Designing a minibinder against thiopurine S-methyltransferase

How can a helical protein cover a surface where greasy side chains lie among charges and exposed backbone groups? Burying nonpolar surface is favorable, but a polar group stripped of water needs a new partner. The loop-rich site considered here, on thiopurine S-methyltransferase from Pseudomonadota, poses that problem.

Target sequence: MEHDFWQTRWKNDQLGFHLSFVHPILKRNVSRFGLAGDARIFLPLCGKTLDIGWLLESGYRVVGAELSEIAVGQLFEALKLVPDISSWEGGQYWQSGRLAIFQGDIFRLKSDDLGPVDLVYDRAALVALPSSMRGAYAAQILALSHAAPQLLITFEYDPAEKAGPPFPVLPEEVAGHYAGSHAIAELSRKDVLESSLNFKEAGVTRFVEVAWQLMPRHR

Starting minibinder, 88 residues: DDDDDDDNRRLASKFLRLLFKFLDKVPRETRQKLIEALLEFADSVEEELEDDDDDDDDDDDDDLSSFVKLLKMYAYIFYAKEKYFDDR

Structure prediction before any mutation:
Amino acid sequence: MEHDFWQTRWKNDQLGFHLSFVHPILKRNVSRFGLAGDARIFLPLCGKTLDIGWLLESGYRVVGAELSEIAVGQLFEALKLVPDISSWEGGQYWQSGRLAIFQGDIFRLKSDDLGPVDLVYDRAALVALPSSMRGAYAAQILALSHAAPQLLITFEYDPAEKAGPPFPVLPEEVAGHYAGSHAIAELSRKDVLESSLNFKEAGVTRFVEVAWQLMPRHR
Amino acid sequence: DDDDDDDNRRLASKFLRLLFKFLDKVPRETRQKLIEALLEFADSVEEELEDDDDDDDDDDDDDLSSFVKLLKMYAYIFYAKEKYFDDR
């Protein structure tokens, strides 16, 4: 069913600047962070997420990091934005209005290049990485954002029932990455198996999506 | 040191970056199959490296381990974002 959704969007060429598939966790929770209306939100490994369009329409500035040049191109095309494209150490820098994307390797990115971050929105990024990479990734996010507030989405499921990605990231691992710099609050917890056909067909019995609010403890 | 592992790591990193830039241009279904094969290869190599009780003077094992870790990083990012998340 999610496959048919993407096929329809691409084939019908109906991908105007539309919010029909924005993650409900983002919509429900971004106001909890008390952001200024023009706050600058960082999306690591952002792909071509429709969440970006919603954030821009809401008045925010958006900066992303994404390795795939094709995904970045499709993002700008879907938003009907004409980018200025230049170089940075790890790839290409794409910019139009309040949107900027560092196309390339996020581990080559430096906080001076990225600029100020008022919120990190980590969806489909931490959970896309195997356990051996998540520690270095989290350290990179902390360095890039100067430990800014973060909205983080993780999953919980029995990996013996299905291999990732997305990988399970349990609460103790979230604390391992972020409790040194952030107070951690669980915002929501929902079994999303029924809407996750790939996991359901694999025989997974429970597939839980968790939203986290990470707030800096002090400086 | 002409045989420095830094030079080998840079070459390996350049090859991997070029490979995944090329995979970006390959049709989606073919790319997914190739990335799955690369992950299976990386897992197989890692299993062999974990069971090396032979001797520990082999610099090729350290270079291979580093190469495989980079390969897995790029492969997982591409695979996950393309295959399992609704923003693809």

All structures and effects described here come from computation, with no experimental measurement. Each mutant is made from, and compared with, the parent, meaning the best design so far. Edits always refer to the binder.

Problem 1. What does p.Lys21Asp + p.Lys69Phe, in helices 1 and 3, do? Solution. Predicted binding is greatly improved. Neither lysine holds a steady contact. Binder Asp21 now hydrogen-bonds to target Ser68 and the backbone of Glu69, and rests against Glu69 and Ile70 despite sharing the glutamate's charge. Binder Phe69 lies on target Phe107 and Met133. A short hydrogen-bond acceptor and a nonpolar ring each plausibly suit their patch, though their contributions cannot be separated here. This mutant becomes the parent.

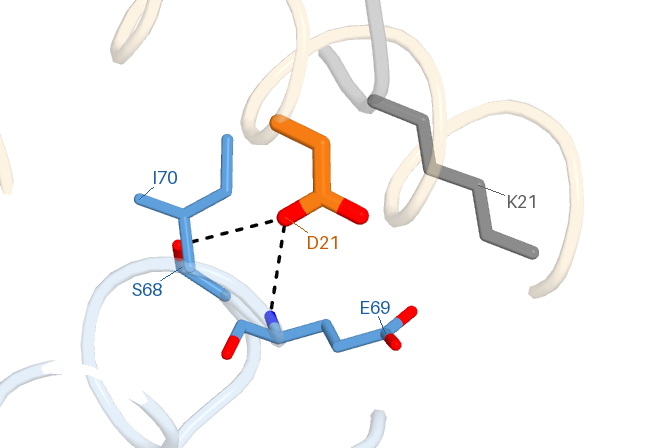
The p.Lys21Asp edit beside target Ser68, Glu69 and Ile70, with the old side chain gray, the new one orange and target residues blue. These views use one predicted model apiece and draw its polar contacts as dashes; the text goes by what most predictions agree on, which may be fewer bonds.

Problem 2. How does p.Tyr74Phe, in helix 3, fare? Solution. It is predicted to diminish binding sharply. Binder Tyr74 sits against target Leu67 and Asp105 and hydrogen-bonds to Asp105 and the Ile106 backbone. Phenylalanine keeps the packing but loses the bonds. Since only a hydroxyl is removed, the likely cost is leaving those target groups beside a ring that cannot satisfy them. Tyr74 stays.

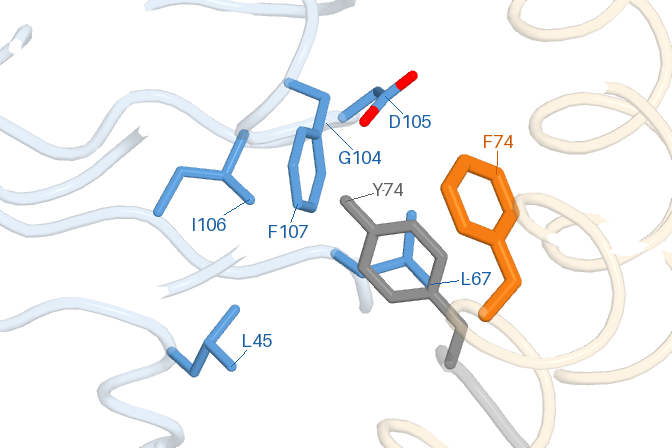
The p.Tyr74Phe edit with target Leu67, Asp105, Ile106 and Phe107.

Problem 3. What follows from p.Lys72Arg + p.Ala80Pro, both in helix 3? Solution. The mutant is far less likely to bind, by the model. In the parent, Lys72 touches target Met133, and Ala80 fits against target Ala128 and Pro165. The mutant cannot be placed reliably, so its contacts are unknown. Proline lacks the amide hydrogen a helix needs and is the natural suspect, but neither edit is tested alone. Both are dropped.

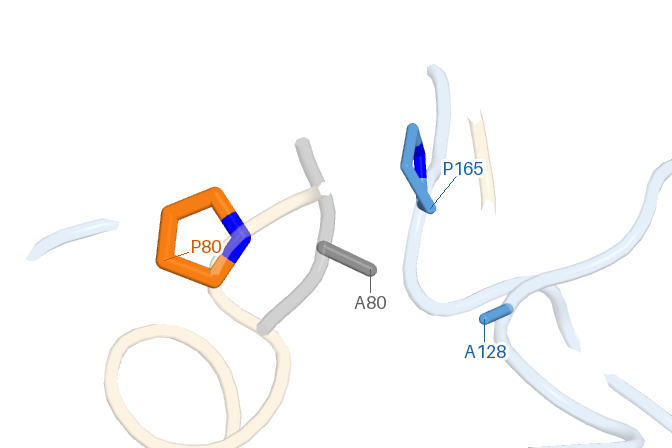
The p.Ala80Pro edit, with the mutant laid onto the parent's pose, near target Ala128 and Pro165.

Problem 4. What happens with p.Asp24Phe in helix 1? Solution. The edit is predicted to be helpful. Binder Asp24 hydrogen-bonds to target Ser68 and touches Ile70, whereas the new ring spreads over target Ser68, Ile70 and Ala71. Covering this partly nonpolar patch appears to be worth more than the lost bond, perhaps because binder Asp21 already offers the serine a partner. Phe24 is carried forward.

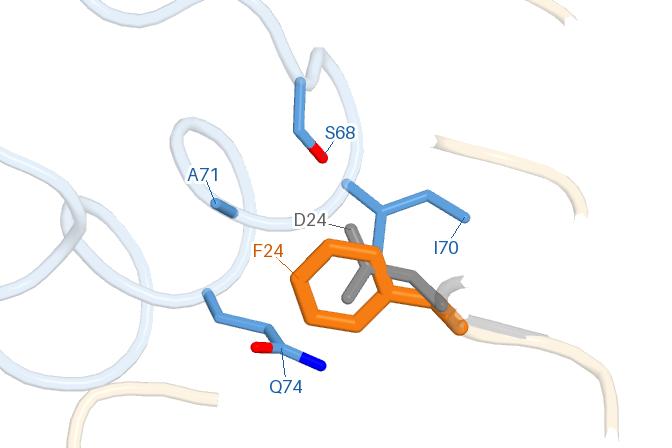
The p.Asp24Phe edit with target Ser68, Ile70, Ala71 and Gln74.

Problem 5. What is the effect of p.Asp86Glu, in the binder's C-terminal loop? Solution. Predicted binding is essentially unchanged. Neither acid makes a lasting contact with the target, so an extra methylene with the same charge presumably has nothing to act on. The parent is retained.

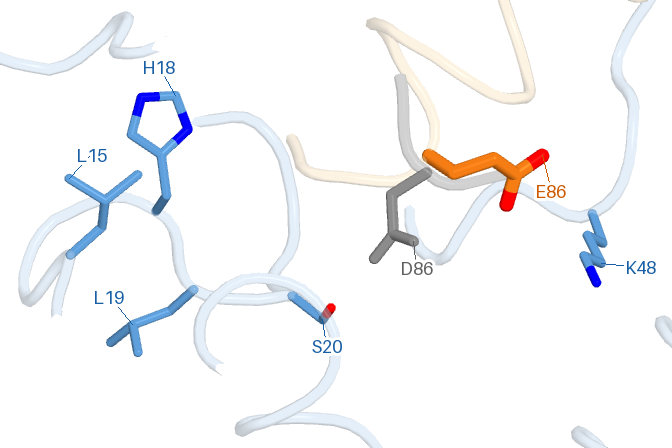
The p.Asp86Glu edit with target His18, Leu19, Ser20 and Lys48.

Problem 6. How does p.Met73Val, in helix 3, compare with the parent? Solution. It is predicted to be harmless, with no clear gain. Like methionine, valine touches target Phe107, Leu129 and Met133, suggesting that a smaller aliphatic group can serve this hydrophobic patch. Binder Asp87 also lets go of target Lys48 with no evident net cost. The parent keeps Met73.

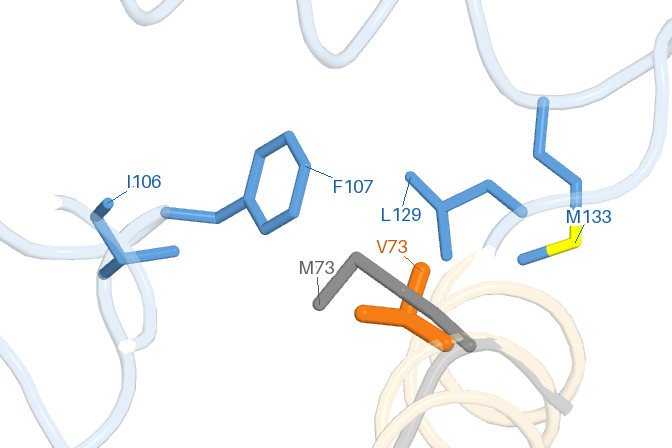
The p.Met73Val edit among target Ile106, Phe107, Leu129 and Met133.

Problem 7. What does p.Phe85Val + p.Arg88Trp do at the binder's C-terminal end? Solution. Predicted binding is reduced. Binder Phe85 covers target Ala124, Phe155 and Pro166, but valine meets target His18 instead. Binder Arg88 only grazes target Lys48, while Trp88 takes over the vacated patch, extends to target Val127 and Ala128, and makes a backbone hydrogen bond to Arg123. That exchange apparently falls short, possibly because binder Lys81 loses its bond to the target Ala124 backbone and binder Tyr84 leaves target Phe199. Neither edit is kept.

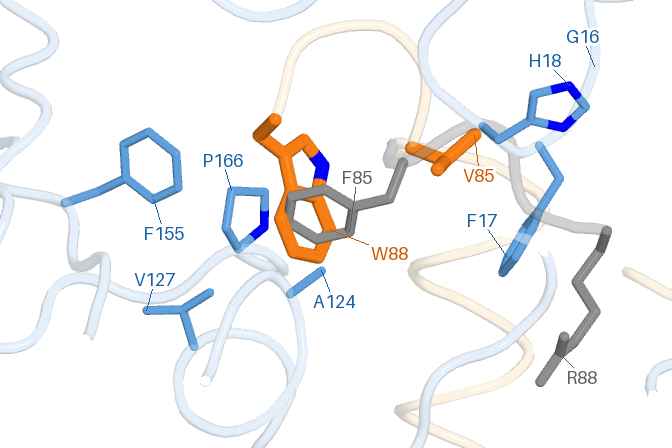
The p.Phe85Val + p.Arg88Trp edits, with the parent laid onto the new pose, near target His18, Ala124, Phe155 and Pro166.

Problem 8. What comes of p.Arg17Ile + p.Ile77Val, in helices 1 and 3? Solution. The pair is predicted to boost binding. Binder Arg17 merely brushes target Leu67, Glu69 and Gln103, whereas isoleucine settles on Leu67. Binder Ile77 packs against target Leu45 and Leu129, which the shorter valine hardly reaches. The new hydrophobic pairing at position 17 is a plausible source of the gain, though relief of crowding at 77 cannot be excluded. Both edits enter the parent.

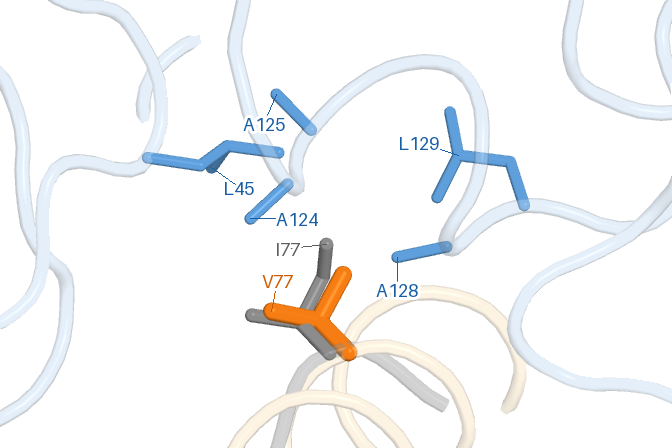
The p.Ile77Val edit with target Leu45, Ala128 and Leu129.

Problem 9. How does the model respond to p.Asp6Glu, early in helix 1? Solution. Predicted binding stays about the same. Binder Asp6 has no steady partner. The longer glutamate forms a salt bridge with target Arg108 but also approaches target Glu89. Attraction and repulsion may cancel, or an ion pair at the rim may simply be worth little in water. The edit is not adopted.

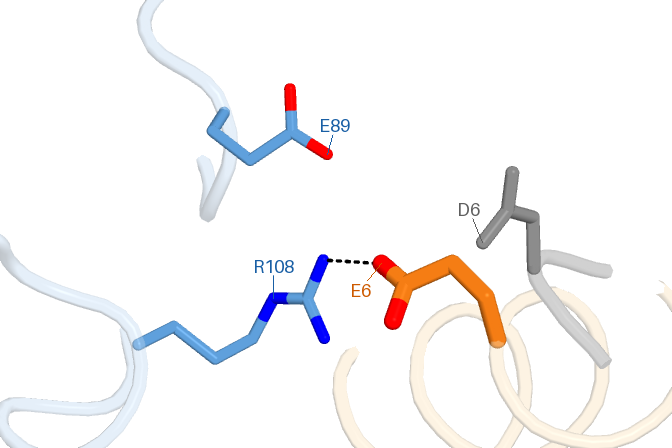
The p.Asp6Glu edit with target Glu89 and Arg108.

Problem 10. What results from p.Phe20Tyr + p.Met73Tyr, in helices 1 and 3? Solution. The combination is predicted to be very harmful. Either ring at binder position 20 rests on target Leu67. Binder Tyr73 keeps methionine's contacts with target Phe107 and Leu129, loses Met133, and reaches Leu45, Ile106 and Tyr137. A bulky, polar-tipped ring may fit poorly where methionine and valine both serve, although the added hydroxyl at 20 could share the blame. The parent stands.

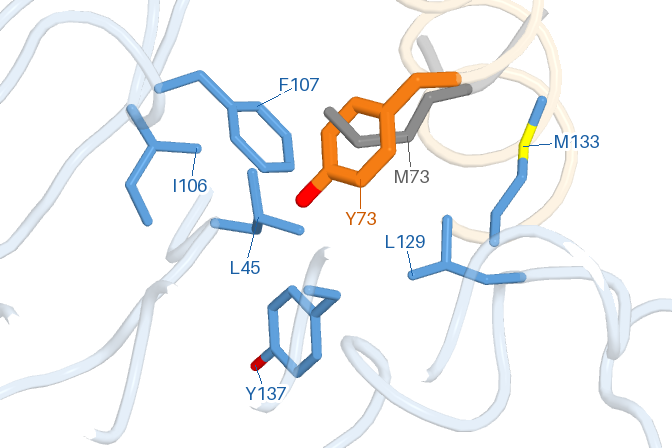
The p.Met73Tyr edit among target Leu45, Ile106, Phe107, Leu129, Met133 and Tyr137.

Problem 11. How does p.Phe85Val + p.Asp87Tyr, in helix 3 and the following loop, fare? Solution. By the model, this mutant is less likely to bind. Binder Phe85 contacts target Ala124, Val127, Phe155 and Pro166, while valine holds nothing steadily. Binder Asp87 lies against target Gly47 and Lys48, bonding to the latter's backbone, whereas Tyr87 meets target Phe21. The binder also shifts, and its Arg88 loses a salt bridge to target Glu66. Both mutants carrying Val85 lose ground, which implicates the missing ring without isolating it. These edits are discarded.

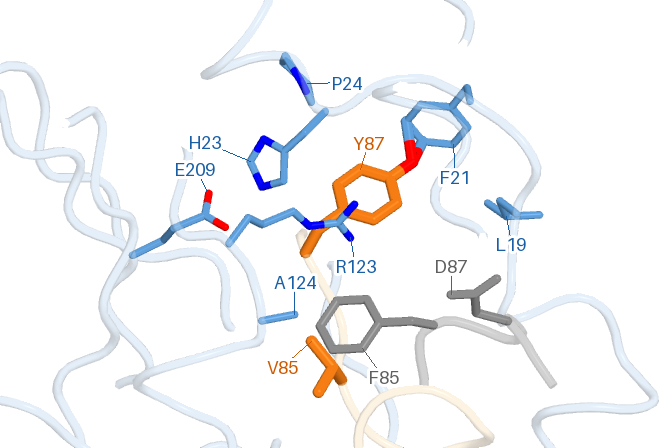
The p.Phe85Val + p.Asp87Tyr edits, with the parent laid onto the new pose, near target Phe21, Arg123 and Ala124.

Problem 12. What does p.Asp1Ser do at the binder's N-terminus? Solution. It leaves predicted binding effectively unchanged. Neither residue engages the target steadily, so the charge removed probably faces only solvent. The parent remains as it is.

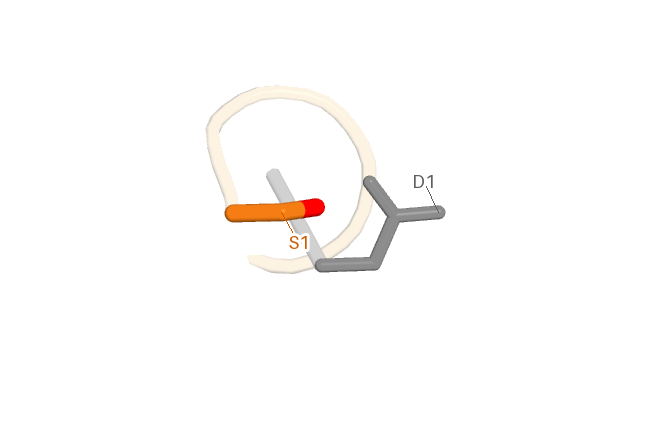
The p.Asp1Ser edit, with the parent laid onto the new pose and no target residue close enough to draw.

Problem 13. What is the outcome of p.Phe24Ala + p.Leu70Arg, in helices 1 and 3? Solution. Together they are predicted to diminish binding. Binder Phe24 covers target Ile70 and Ala71, but alanine scarcely reaches the isoleucine. Binder Arg70 preserves leucine's packing against target Asp105 and Phe107 and adds a salt bridge to Asp105. That bridge seemingly cannot repay the loss of the ring, in keeping with Problem 4, though arginine may carry its own cost. Neither edit goes forward.

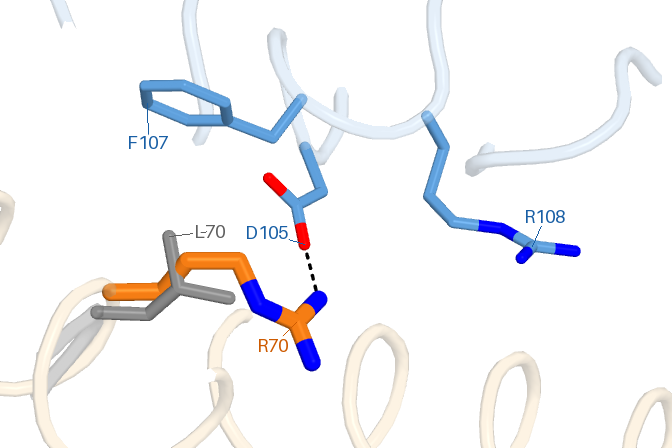
The p.Leu70Arg edit with target Asp105, Phe107 and Arg108.

Problem 14. What follows from p.Asp5Ile in helix 1? Solution. The mutant is about as likely to bind as the parent, by the model. Position 5 has no stable target contact before or after, and a hydrophobic side chain presumably earns nothing without a surface to cover. Asp5 stays.

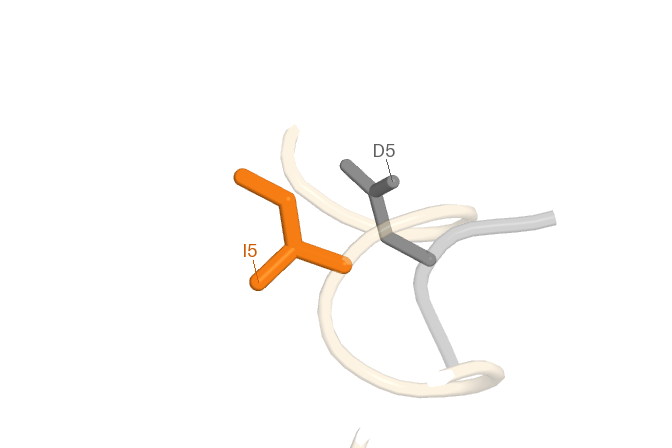
The p.Asp5Ile edit, with no target residue near enough to show.

Problem 15. How does p.Phe24Tyr + p.Lys72Met, in helices 1 and 3, compare? Solution. Predicted binding is reduced. Binder Tyr24 keeps the ring's contacts with target Ile70 and Ala71 and adds Ser68, while Met72 touches target Met133 as lysine does. Binder Asp87 releases target Gly47 and Lys48, but a similar loss is tolerated in Problem 6. The contacts offer no clear explanation, and the parent is kept.

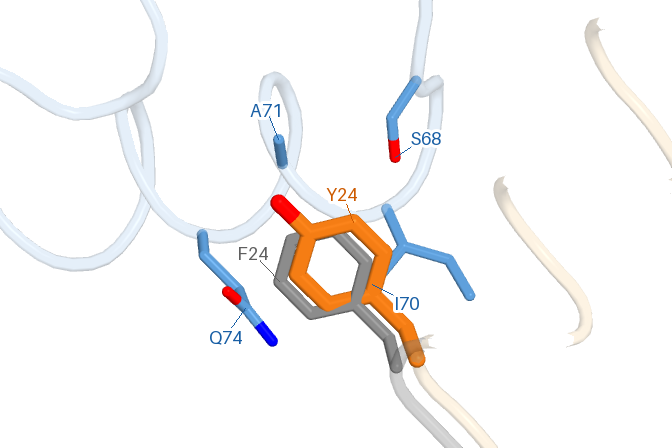
The p.Phe24Tyr edit with target Ser68, Ile70, Ala71 and Gln74.

Problem 16. What happens with p.Phe69Asp + p.Tyr76Leu, both in helix 3? Solution. The pair is predicted to be roughly neutral. Binder Asp69 still touches target Met133 but gives up Phe107, and Leu76 matches tyrosine's contacts with target Pro130, Pro165 and Phe167. Unless the edits offset each other, neither ring is essential, which hints that binder Asp21 matters in Problem 1. The parent does not change.

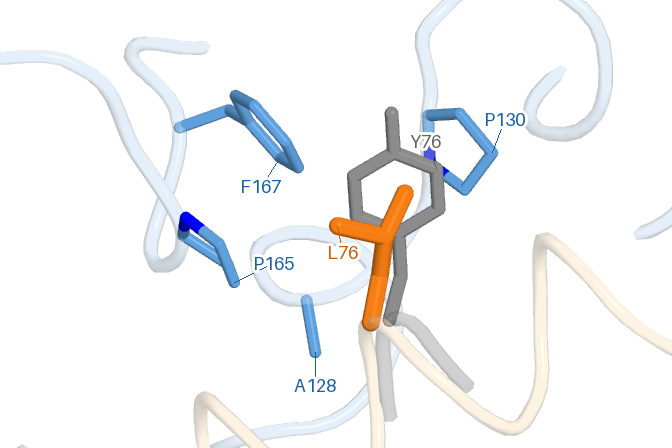
The p.Tyr76Leu edit with target Ala128, Pro130, Pro165 and Phe167.

Problem 17. What does p.Phe69Ile + p.Ala80Asp, also in helix 3, do? Solution. Predicted binding is greatly reduced. Binder Ile69 keeps target Met133 and loses Phe107, as the tolerated Asp69 does, so suspicion falls on position 80. There aspartate replaces a methyl group against target Ala128 and Pro165 and also meets Pro166, probably burying an unpaired charge. Nearby, binder Lys83, Tyr84 and Phe85 lose contacts with target Asn198, Phe199 and Val127, respectively. Both edits are rejected.

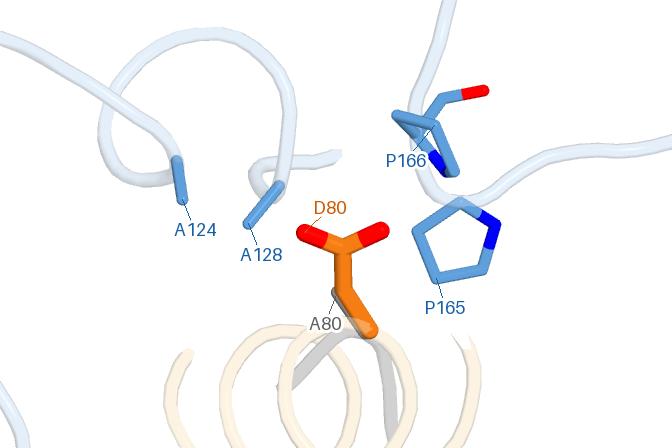
The p.Ala80Asp edit with target Ala124, Ala128, Pro165 and Pro166.

The best design overall is the mutant from Problem 8, which carries p.Arg17Ile + p.Lys21Asp + p.Asp24Phe + p.Lys69Phe + p.Ile77Val. Its predicted binding is greatly improved over the start, and its interface is modelled with confidence.

Final sequence: DDDDDDDNRRLASKFLILLFDFLFKVPRETRQKLIEALLEFADSVEEELEDDDDDDDDDDDDDLSSFVFLLKMYAYVFYAKEKYFDDR

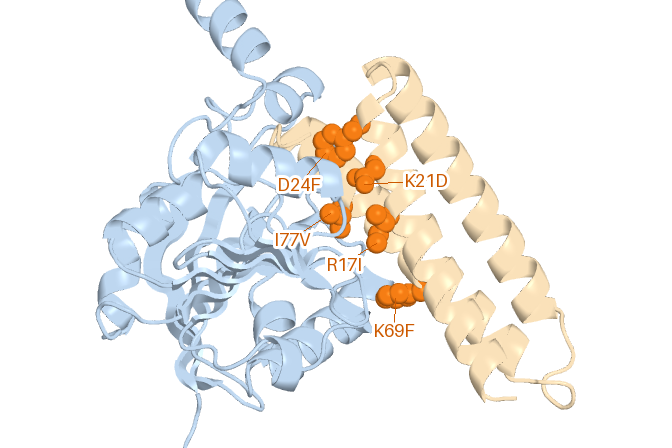
The whole final complex, with the target pale blue, the binder pale orange and side chains that differ from the start as orange spheres.

The predictions favor two helices that lay nonpolar side chains on this target around a few well-placed hydrogen bonds. On binder helix 1, that means hydrophobic residues at 17 and 20 against target Leu67, an acceptor such as Asp21 for target Ser68 and the adjoining backbone, and phenylalanine at 24 over target Ile70 and Ala71.

On helix 3, they favor Tyr74, whose hydroxyl serves target Asp105 and the Ile106 backbone, and methionine or valine at 73. Paired edits further suggest a small, uncharged, helix-forming residue at 80 and an aromatic ring at 85, with valine accepted at 77 and some freedom at 69 and 76. Binder Lys81 and Tyr84 also contribute hydrogen bonds and packing in the model, though neither is varied.

The predictions argue against removing the hydroxyl at 74 and, less directly, against proline or aspartate at 80, tyrosine at 73, and small side chains at 24 or 85. The edits tried at 1, 5, 6 and 86 offer nothing, and an added salt bridge or a longer set of contacts does not by itself improve predicted binding.